Q: The target is a DUF6894 domain-containing protein from Sphingomonas sp. Leaf357, and the binder is an antibody Fv.

Target: MPRYFFNIHNDTLTQDYEGREFASLDAAREYAISETRILAAESVRELGHLILDHRIDILTTGHERVATIRFGDVIKIKPHEIGRKS

Starting design: VH: EVQLVESGGGLVQPGGSLRLSCAASEFAIFMYQMSWVRQAPGKGLEWVSVIQILGRIYYADSVKGRFTISRDNSKNTLYLQMNSLRAEDTGVYYCARDYNNSPKYWGQGTLVTVSS VL: DIQMTQSPSSLSASVGDRVTITCQASQDIYNRLNWYQQKPGKAPKLLIFDASKLDTGVPSRFSASGSGTDFTFTISSLQPEDIATYYCHQHYNHPMTFGQGTRLEIK

Co-folded model of the target and the binder:
């Protein structure tokens, strides 16, 4: 039943005043990863770019930051192999 | 620069409905907390509703159950659907992009008049 | 709901005067209080956020202080362009609330 808070950092800070309960920090982290991927997908679709340092911070009721999930943390860019074999 | 343009205001009878729109430019609304704030003629500011980045929504008690905030990210537009309108809903309605959970970038407002 | 009470409701002052407006919250809101200026026919303008921080481009004659339940907004030397209504606003909890406003006039 721990409560976690999800603050969003882009060019400004938007604080989560209500929070949400999760069974564990790992569950809260999985939620934040999923939401970060949704925002990143929207950013690519609507803006045509992605600012990798935009992020969600996970905090405890004591205001301690216990995790940070960046756009750059939740996606992998897999390059096409160039010049293969040769 | 950030720009917000409200539209959809007008004269409506009590019990009627209006849909307000807020077209945003120079930023994407899905990346920010967005608010509606209203002001009755000659009166102070009253916060109406907010939609947060991750989709959580809050309403003032005076409008809860009658008003619905929403957004369409592909049109970069925020909406306020106002049903069961009352005389006390009369006022100028501002759309705002929040900064630190508070209105900072405001439109010019659209007037809603609820009168029999 | 957190009630915000401003004092005074209106005041008149001369150019060059020091002007002080107070705002009291019905519960502890820490530093989560803003000050807005609204000129007739215009949208509100954010002047001060989080109790004491000036927003970008706001003249240094504006200042504010306070925490908890008691907050103060000051114009150090009143200018003619400062004629407006001033609002405090808490963003500590939903529903977010404004004070009732203080109308400032020049004598």

How does the antibody sit?

A: All structures and binding effects here come from computation, not experiment. Numbering is sequential along each chain.

Heavy A28 and F30 lie against a target helix around L47, while heavy I53 and L54 meet the target's hydrophobic I8 and L39. Much of the remaining interface follows the target's polar loop from N10 to G19, which hydrogen-bonds with all three heavy CDRs and with light R32 and H91.

Q: Characterise the binding outcome of heavy A28->L + light R32->V.

A: Predicted binding is greatly impaired. Heavy L28 keeps target L47 and adds E46, but light V32 loses arginine's hydrogen bond to target Q15 and only grazes Y17. That loss may outweigh the added packing, though the mutations are not separated. The start remains the parent sequence.

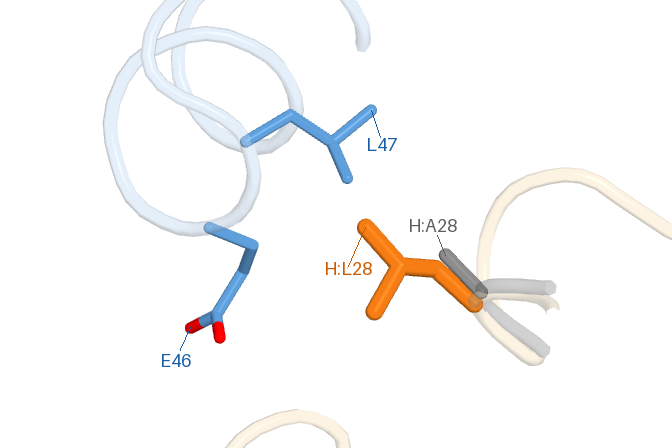
Heavy A28->L beside target E46 and L47, with the old side chain gray, the new one orange and target residues blue. Dashes in these pictures mark polar contacts in a single prediction; some don't hold up in repeat predictions, and the text doesn't count them.

Q: If we swap in heavy M31->I + heavy Y58->S, does the binder hold on any differently?

A: Yes, its predicted hold is far weaker. Heavy M31 had a backbone hydrogen bond to target N10 and touched F71, while heavy Y58 bonded to target E18. The variant cannot be placed reliably, so its contacts offer no explanation.

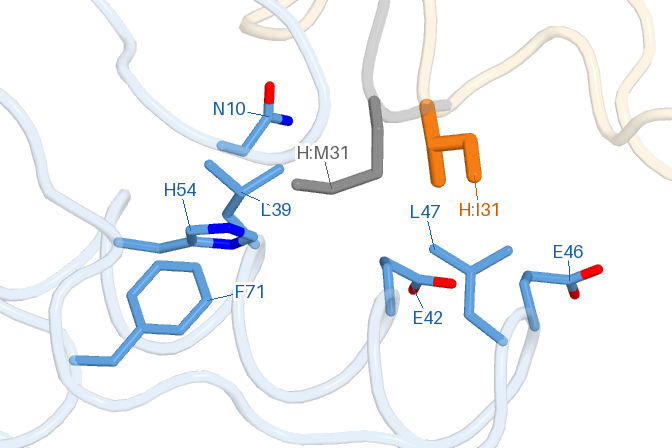
Heavy M31->I near target N10, H54 and F71.

Q: Predict the outcome of heavy N101->F on complex formation.

A: It is predicted to be strongly disfavoured. The asparagine nestles against target T14, Q15 and Y17 and hydrogen-bonds to the Q15 backbone. Phenylalanine's ring cannot make that bond and may be too bulky, but there is no trustworthy pose to confirm this.

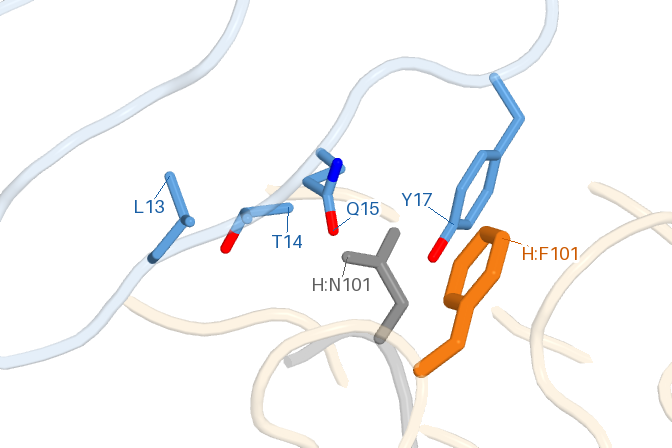
Heavy N101->F beside target T14, Q15 and Y17.

Q: Would heavy N101->D disrupt binding?

A: Yes, severely, in the prediction. Aspartate keeps asparagine's contacts and adds a hydrogen bond to target Y17, so local contacts do not explain it. A negative charge may be costly beside this acidic loop; heavy R56 also ends up near the like-charged target R20.

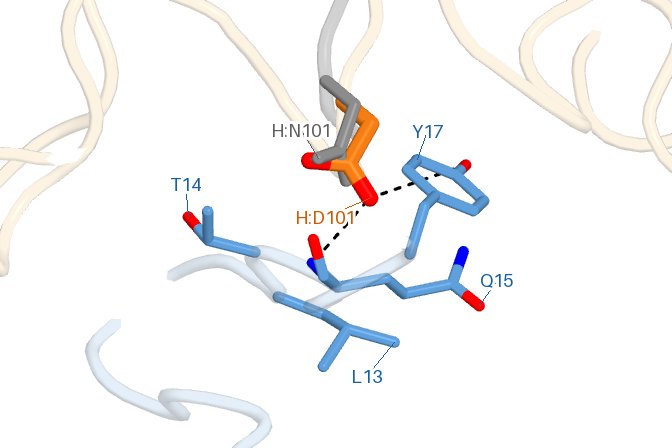
Heavy N101->D beside target T14, Q15 and Y17.

Q: Characterise binding with heavy F30->Y + heavy I53->L.

A: Modelled binding is much poorer. Heavy F30 rested on target E42, S43, E46 and L47, and heavy I53 on target I8, T14 and L39. Both mutations look conservative, yet no dependable pose emerges, and neither can be blamed alone.

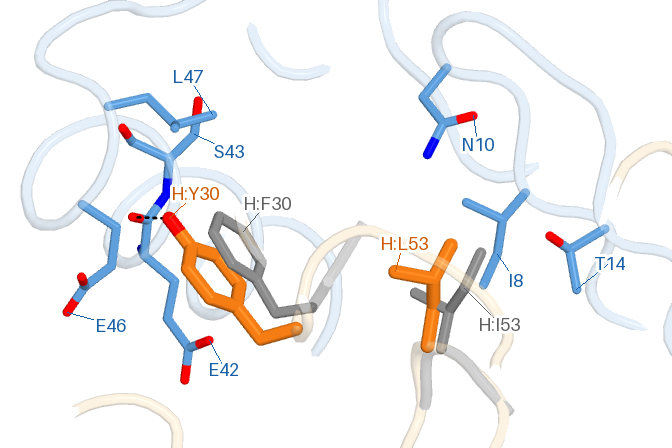
Heavy F30->Y + heavy I53->L with target I8, T14, E42, S43, E46 and L47.

Q: Does heavy Y99->L + heavy N100->I change the binder's hold?

A: Yes, it is predicted to lose much of its hold. Heavy L99 still touches target T12, and heavy I100 keeps the backbone-to-backbone hydrogen bond with target L13. These unchanged contacts leave the drop unexplained.

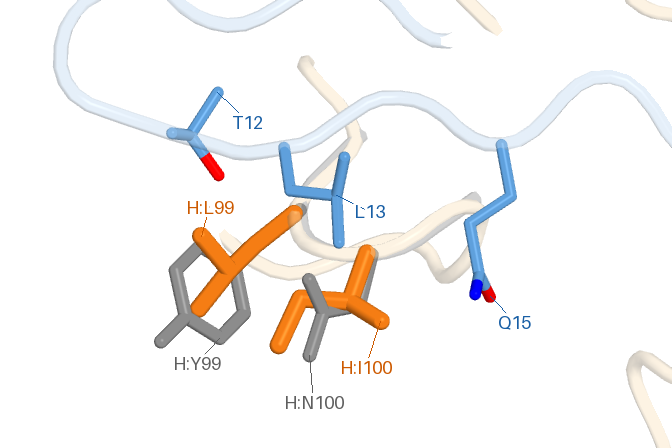
Heavy Y99->L + heavy N100->I near target T12, L13 and Q15.

Q: Predict how heavy M31->Y + light Y92->R + light H94->N affects complex formation.

A: It is predicted to be favoured, and this design becomes the parent sequence. Heavy Y31 keeps the backbone bond to target N10 and the F71 contact, adding packing against N10 and H54 and a hydrogen bond to H54. Light position 92 skims target Y17 before and after, while light 94 loses its faint contact there.

Heavy R56 loses its salt bridge to target E18, and heavy Y32 its packing on target T12. The new tyrosine contacts may help, but no single mutation can take the credit.

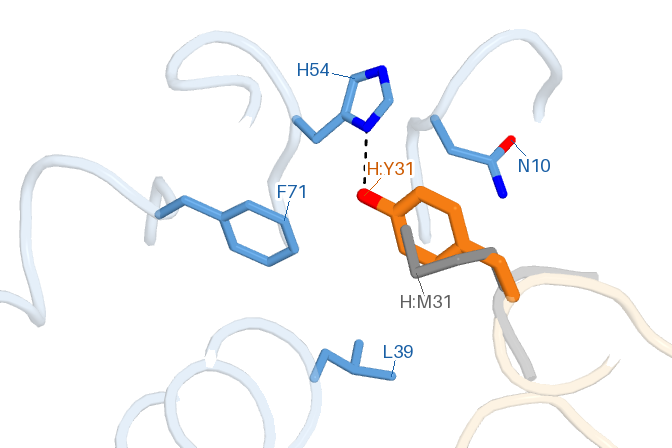
Heavy M31->Y among target N10, L39, H54 and F71.

Q: Would heavy R56->V disrupt binding?

A: No, predicted binding looks about the same, and the parent sequence stays. Valine gives up a salt bridge to target D16 and a hydrogen bond to the G19 backbone, but also removes a positive charge near target R20. Those effects may roughly cancel.

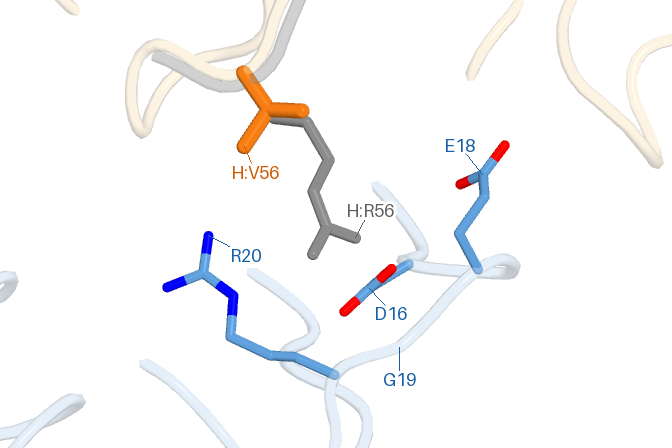
Heavy R56->V near target D16, E18, G19 and R20.

Q: Characterise the outcome of heavy Y32->W + heavy N101->V + light H91->E.

A: Computed binding is greatly impaired. Heavy W32 trades the hydrogen bond to target D11 for packing on T12. Heavy V101 loses the bond to the target Q15 backbone, and light E91 loses the bond to target Y17. Stripping polar partners from this loop is the likely cost.

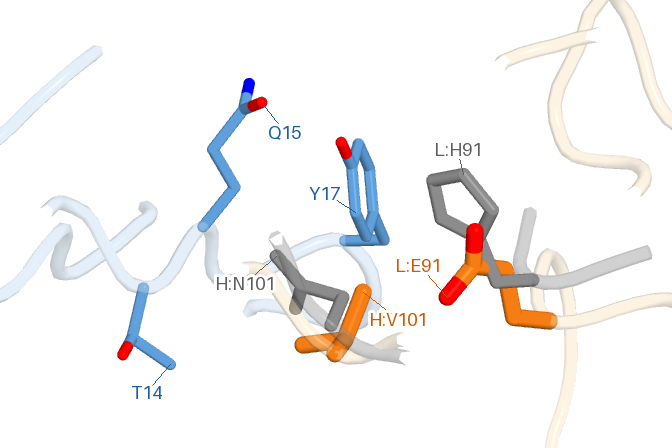
Heavy N101->V + light H91->E beside target T14, Q15 and Y17.

Q: If we swap in heavy F30->W + heavy R56->L, is the hold any different?

A: Yes, it is expected to be far weaker. Heavy W30 loses phenylalanine's contacts with target L39 and S43, and heavy L56 loses arginine's polar bonds. Heavy I53 and L54 also shed some packing. Since valine is tolerated at heavy 56, suspicion falls more on the bulky tryptophan.

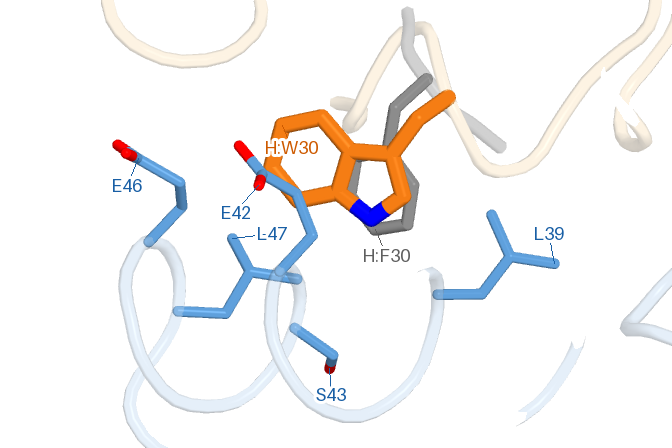
Heavy F30->W with target L39, E42, S43, E46 and L47.

Q: Predict the outcome of heavy Q33->N on complex formation.

A: It is predicted to be favoured, giving a new parent sequence. The shorter amide only brushes target T14, where glutamine packed. Meanwhile heavy N100 gains a hydrogen bond to the target Q15 backbone and takes over packing on Q15 from heavy N101. Shortening may let the neighbouring CDR-H3 settle better.

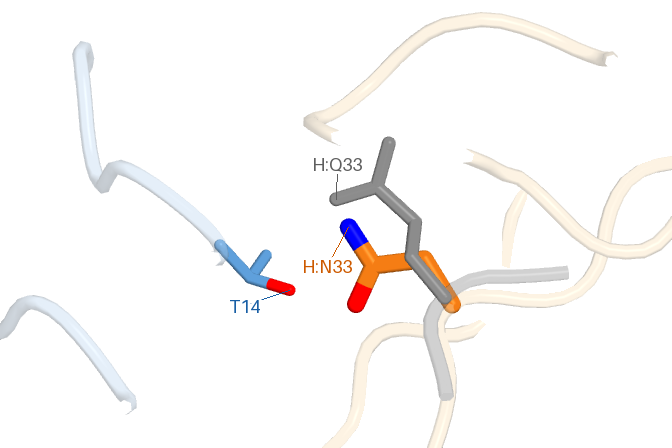
Heavy Q33->N beside target T14.

Q: Would heavy N100->D disrupt binding?

A: No, modelled binding looks undisturbed, though the mutation is not carried forward. The similarly shaped aspartate keeps the hydrogen bonds and packing with target Q15, while light H91 loses its packing on target Y17. Negative charge seems tolerated here, unlike at heavy 101.

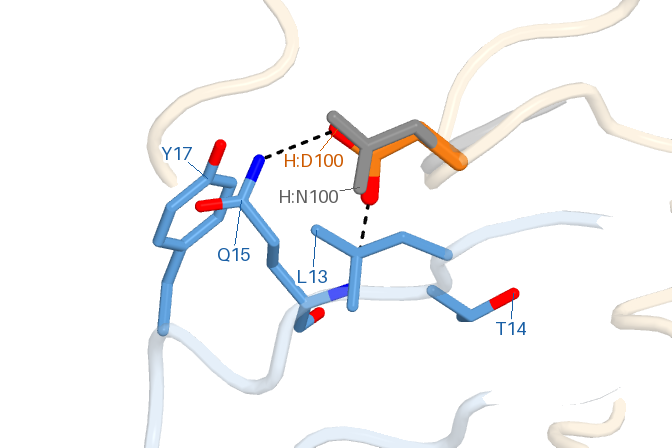
Heavy N100->D near target L13, T14, Q15 and Y17.

Q: Characterise binding with heavy I53->T + light H91->F.

A: Predicted binding falls sharply. Light F91 still rests on target Y17, and heavy T53 keeps target I8 and L39 but loses T14. Heavy F30 and Y31 lose some packing too, although polar contacts form elsewhere. Threonine may suit this hydrophobic patch poorly, but its effect is not isolated.

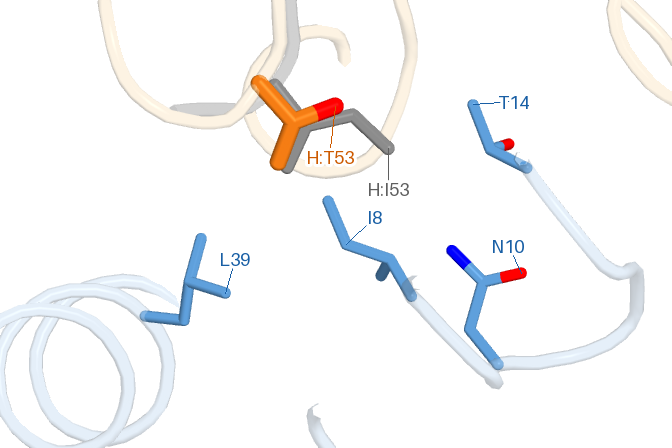
Heavy I53->T among target I8, N10, T14 and L39.

Q: With heavy A28->S + heavy R56->N + heavy Y99->F, does the binder hold on differently?

A: Yes, its computed hold is much weaker. The original residues met target L47, the G19 backbone and T12, respectively. The new arrangement is too uncertain to show which loss, if any, matters.

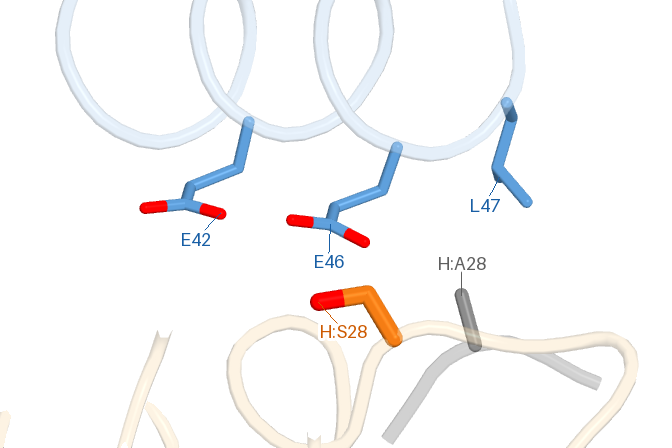
Heavy A28->S near target E42, E46 and L47.

Q: Predict what heavy Y31->M + heavy N100->S does to complex formation.

A: It is predicted to be favoured, and both mutations enter the parent sequence. The restored methionine keeps target N10 but gives up L39, H54 and F71. Heavy S100 bonds to the target L13 backbone instead of Q15, and heavy N101 regains packing on target T14 and Q15. The small serine may help its neighbour fit, though the mutations are not separated. Tyrosine's extra contacts appear dispensable here.

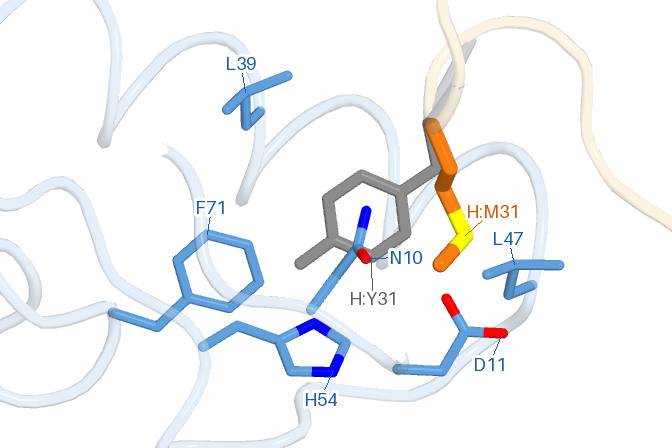
Heavy Y31->M among target N10, L39, H54 and F71.

Q: Would heavy Y32->N disrupt binding?

A: Yes, binding is predicted to weaken. Tyrosine both leans on and hydrogen-bonds to target D11, whereas asparagine makes no lasting contact, probably for lack of reach. Heavy M31 also loses its packing on target N10.

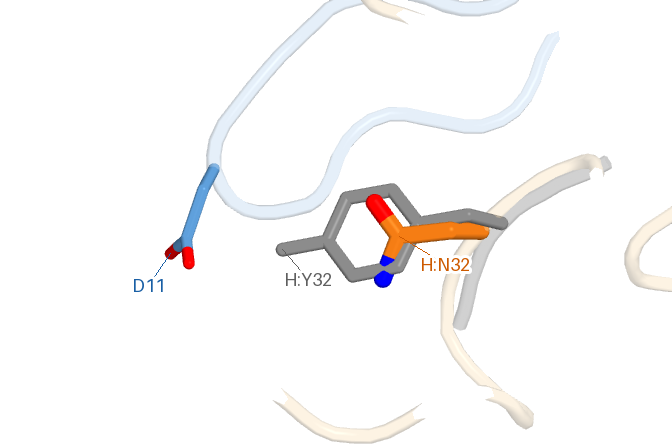
Heavy Y32->N beside target D11.

Q: Characterise the outcome of heavy L54->G + heavy Y58->H + light R92->K.

A: Predicted binding is greatly impaired. Glycine removes leucine's packing against target I8, E35, L39 and I56, leaving a faint touch on E35. Heavy H58 gains a hydrogen bond to target E18, and light K92 stays marginal at target Y17. The lost hydrophobic packing probably dominates, despite new salt bridges from heavy R56 to target D16 and E18.

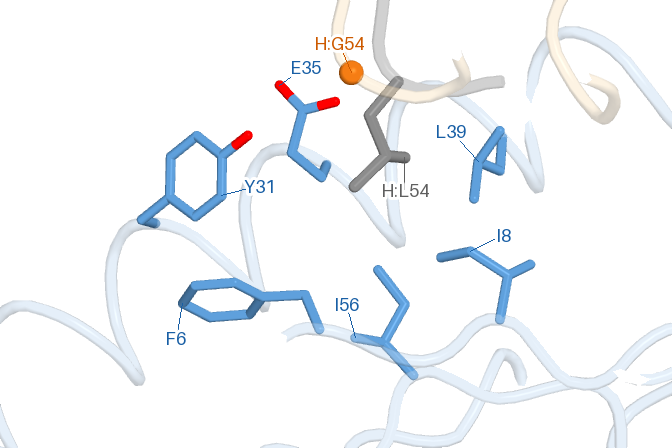
Heavy L54->G among target I8, E35, L39 and I56.

Q: If we swap in heavy A28->W + heavy F30->H + heavy N33->S, does the hold change?

A: Yes, it is predicted to be far weaker. Heavy W28 and H30 both meet target E46 and leave L47, while heavy S33 still only skims target T14. The binder shifts, breaking the hydrogen bonds from heavy M31 and Y32 to target N10 and D11. Reshaping the helix contact may pull CDR-H1 off the loop.

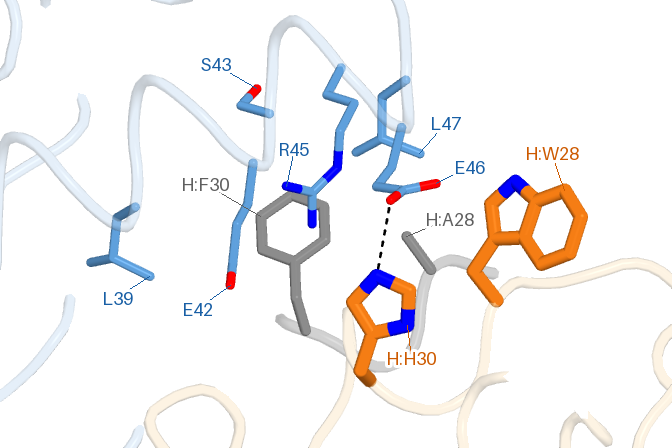
Heavy A28->W + heavy F30->H with target E42, S43, E46 and L47.

Q: Which design is best overall?

A: The one carrying heavy Q33->N + heavy N100->S + light Y92->R + light H94->N, with heavy 31 back to methionine. It is predicted to bind far better than the start, with a confidently modelled interface.

Final design: VH: EVQLVESGGGLVQPGGSLRLSCAASEFAIFMYNMSWVRQAPGKGLEWVSVIQILGRIYYADSVKGRFTISRDNSKNTLYLQMNSLRAEDTGVYYCARDYSNSPKYWGQGTLVTVSS VL: DIQMTQSPSSLSASVGDRVTITCQASQDIYNRLNWYQQKPGKAPKLLIFDASKLDTGVPSRFSASGSGTDFTFTISSLQPEDIATYYCHQHRNNPMTFGQGTRLEIK

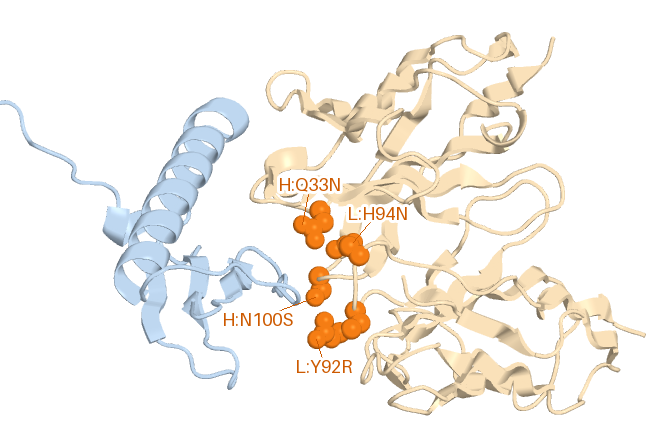
The final complex, with the target pale blue, the binder pale orange and side chains that differ from the start as orange spheres.

Q: What does this target want from a binder?

A: The predictions favour hydrophobic packing beside a closely fitted polar loop. Heavy F30 covers the target helix from E42 to L47, and aliphatic heavy I53 and L54 cover target I8 and L39, though the evidence for these comes from combined mutations. Along the loop, single mutations support tyrosine at heavy 32 for target D11, neutral asparagine at heavy 101 for target Q15, and the shorter amide at heavy 33. The best design also has a small polar serine at heavy 100 and retains light R32 and H91 against target Y17.

The predictions argue against a bulky ring or negative charge at heavy 101, shortening heavy 32, and sacrificing hydrophobic packing for salt bridges, which heavy 56 can apparently do without. More contacts alone do not ensure better predicted binding.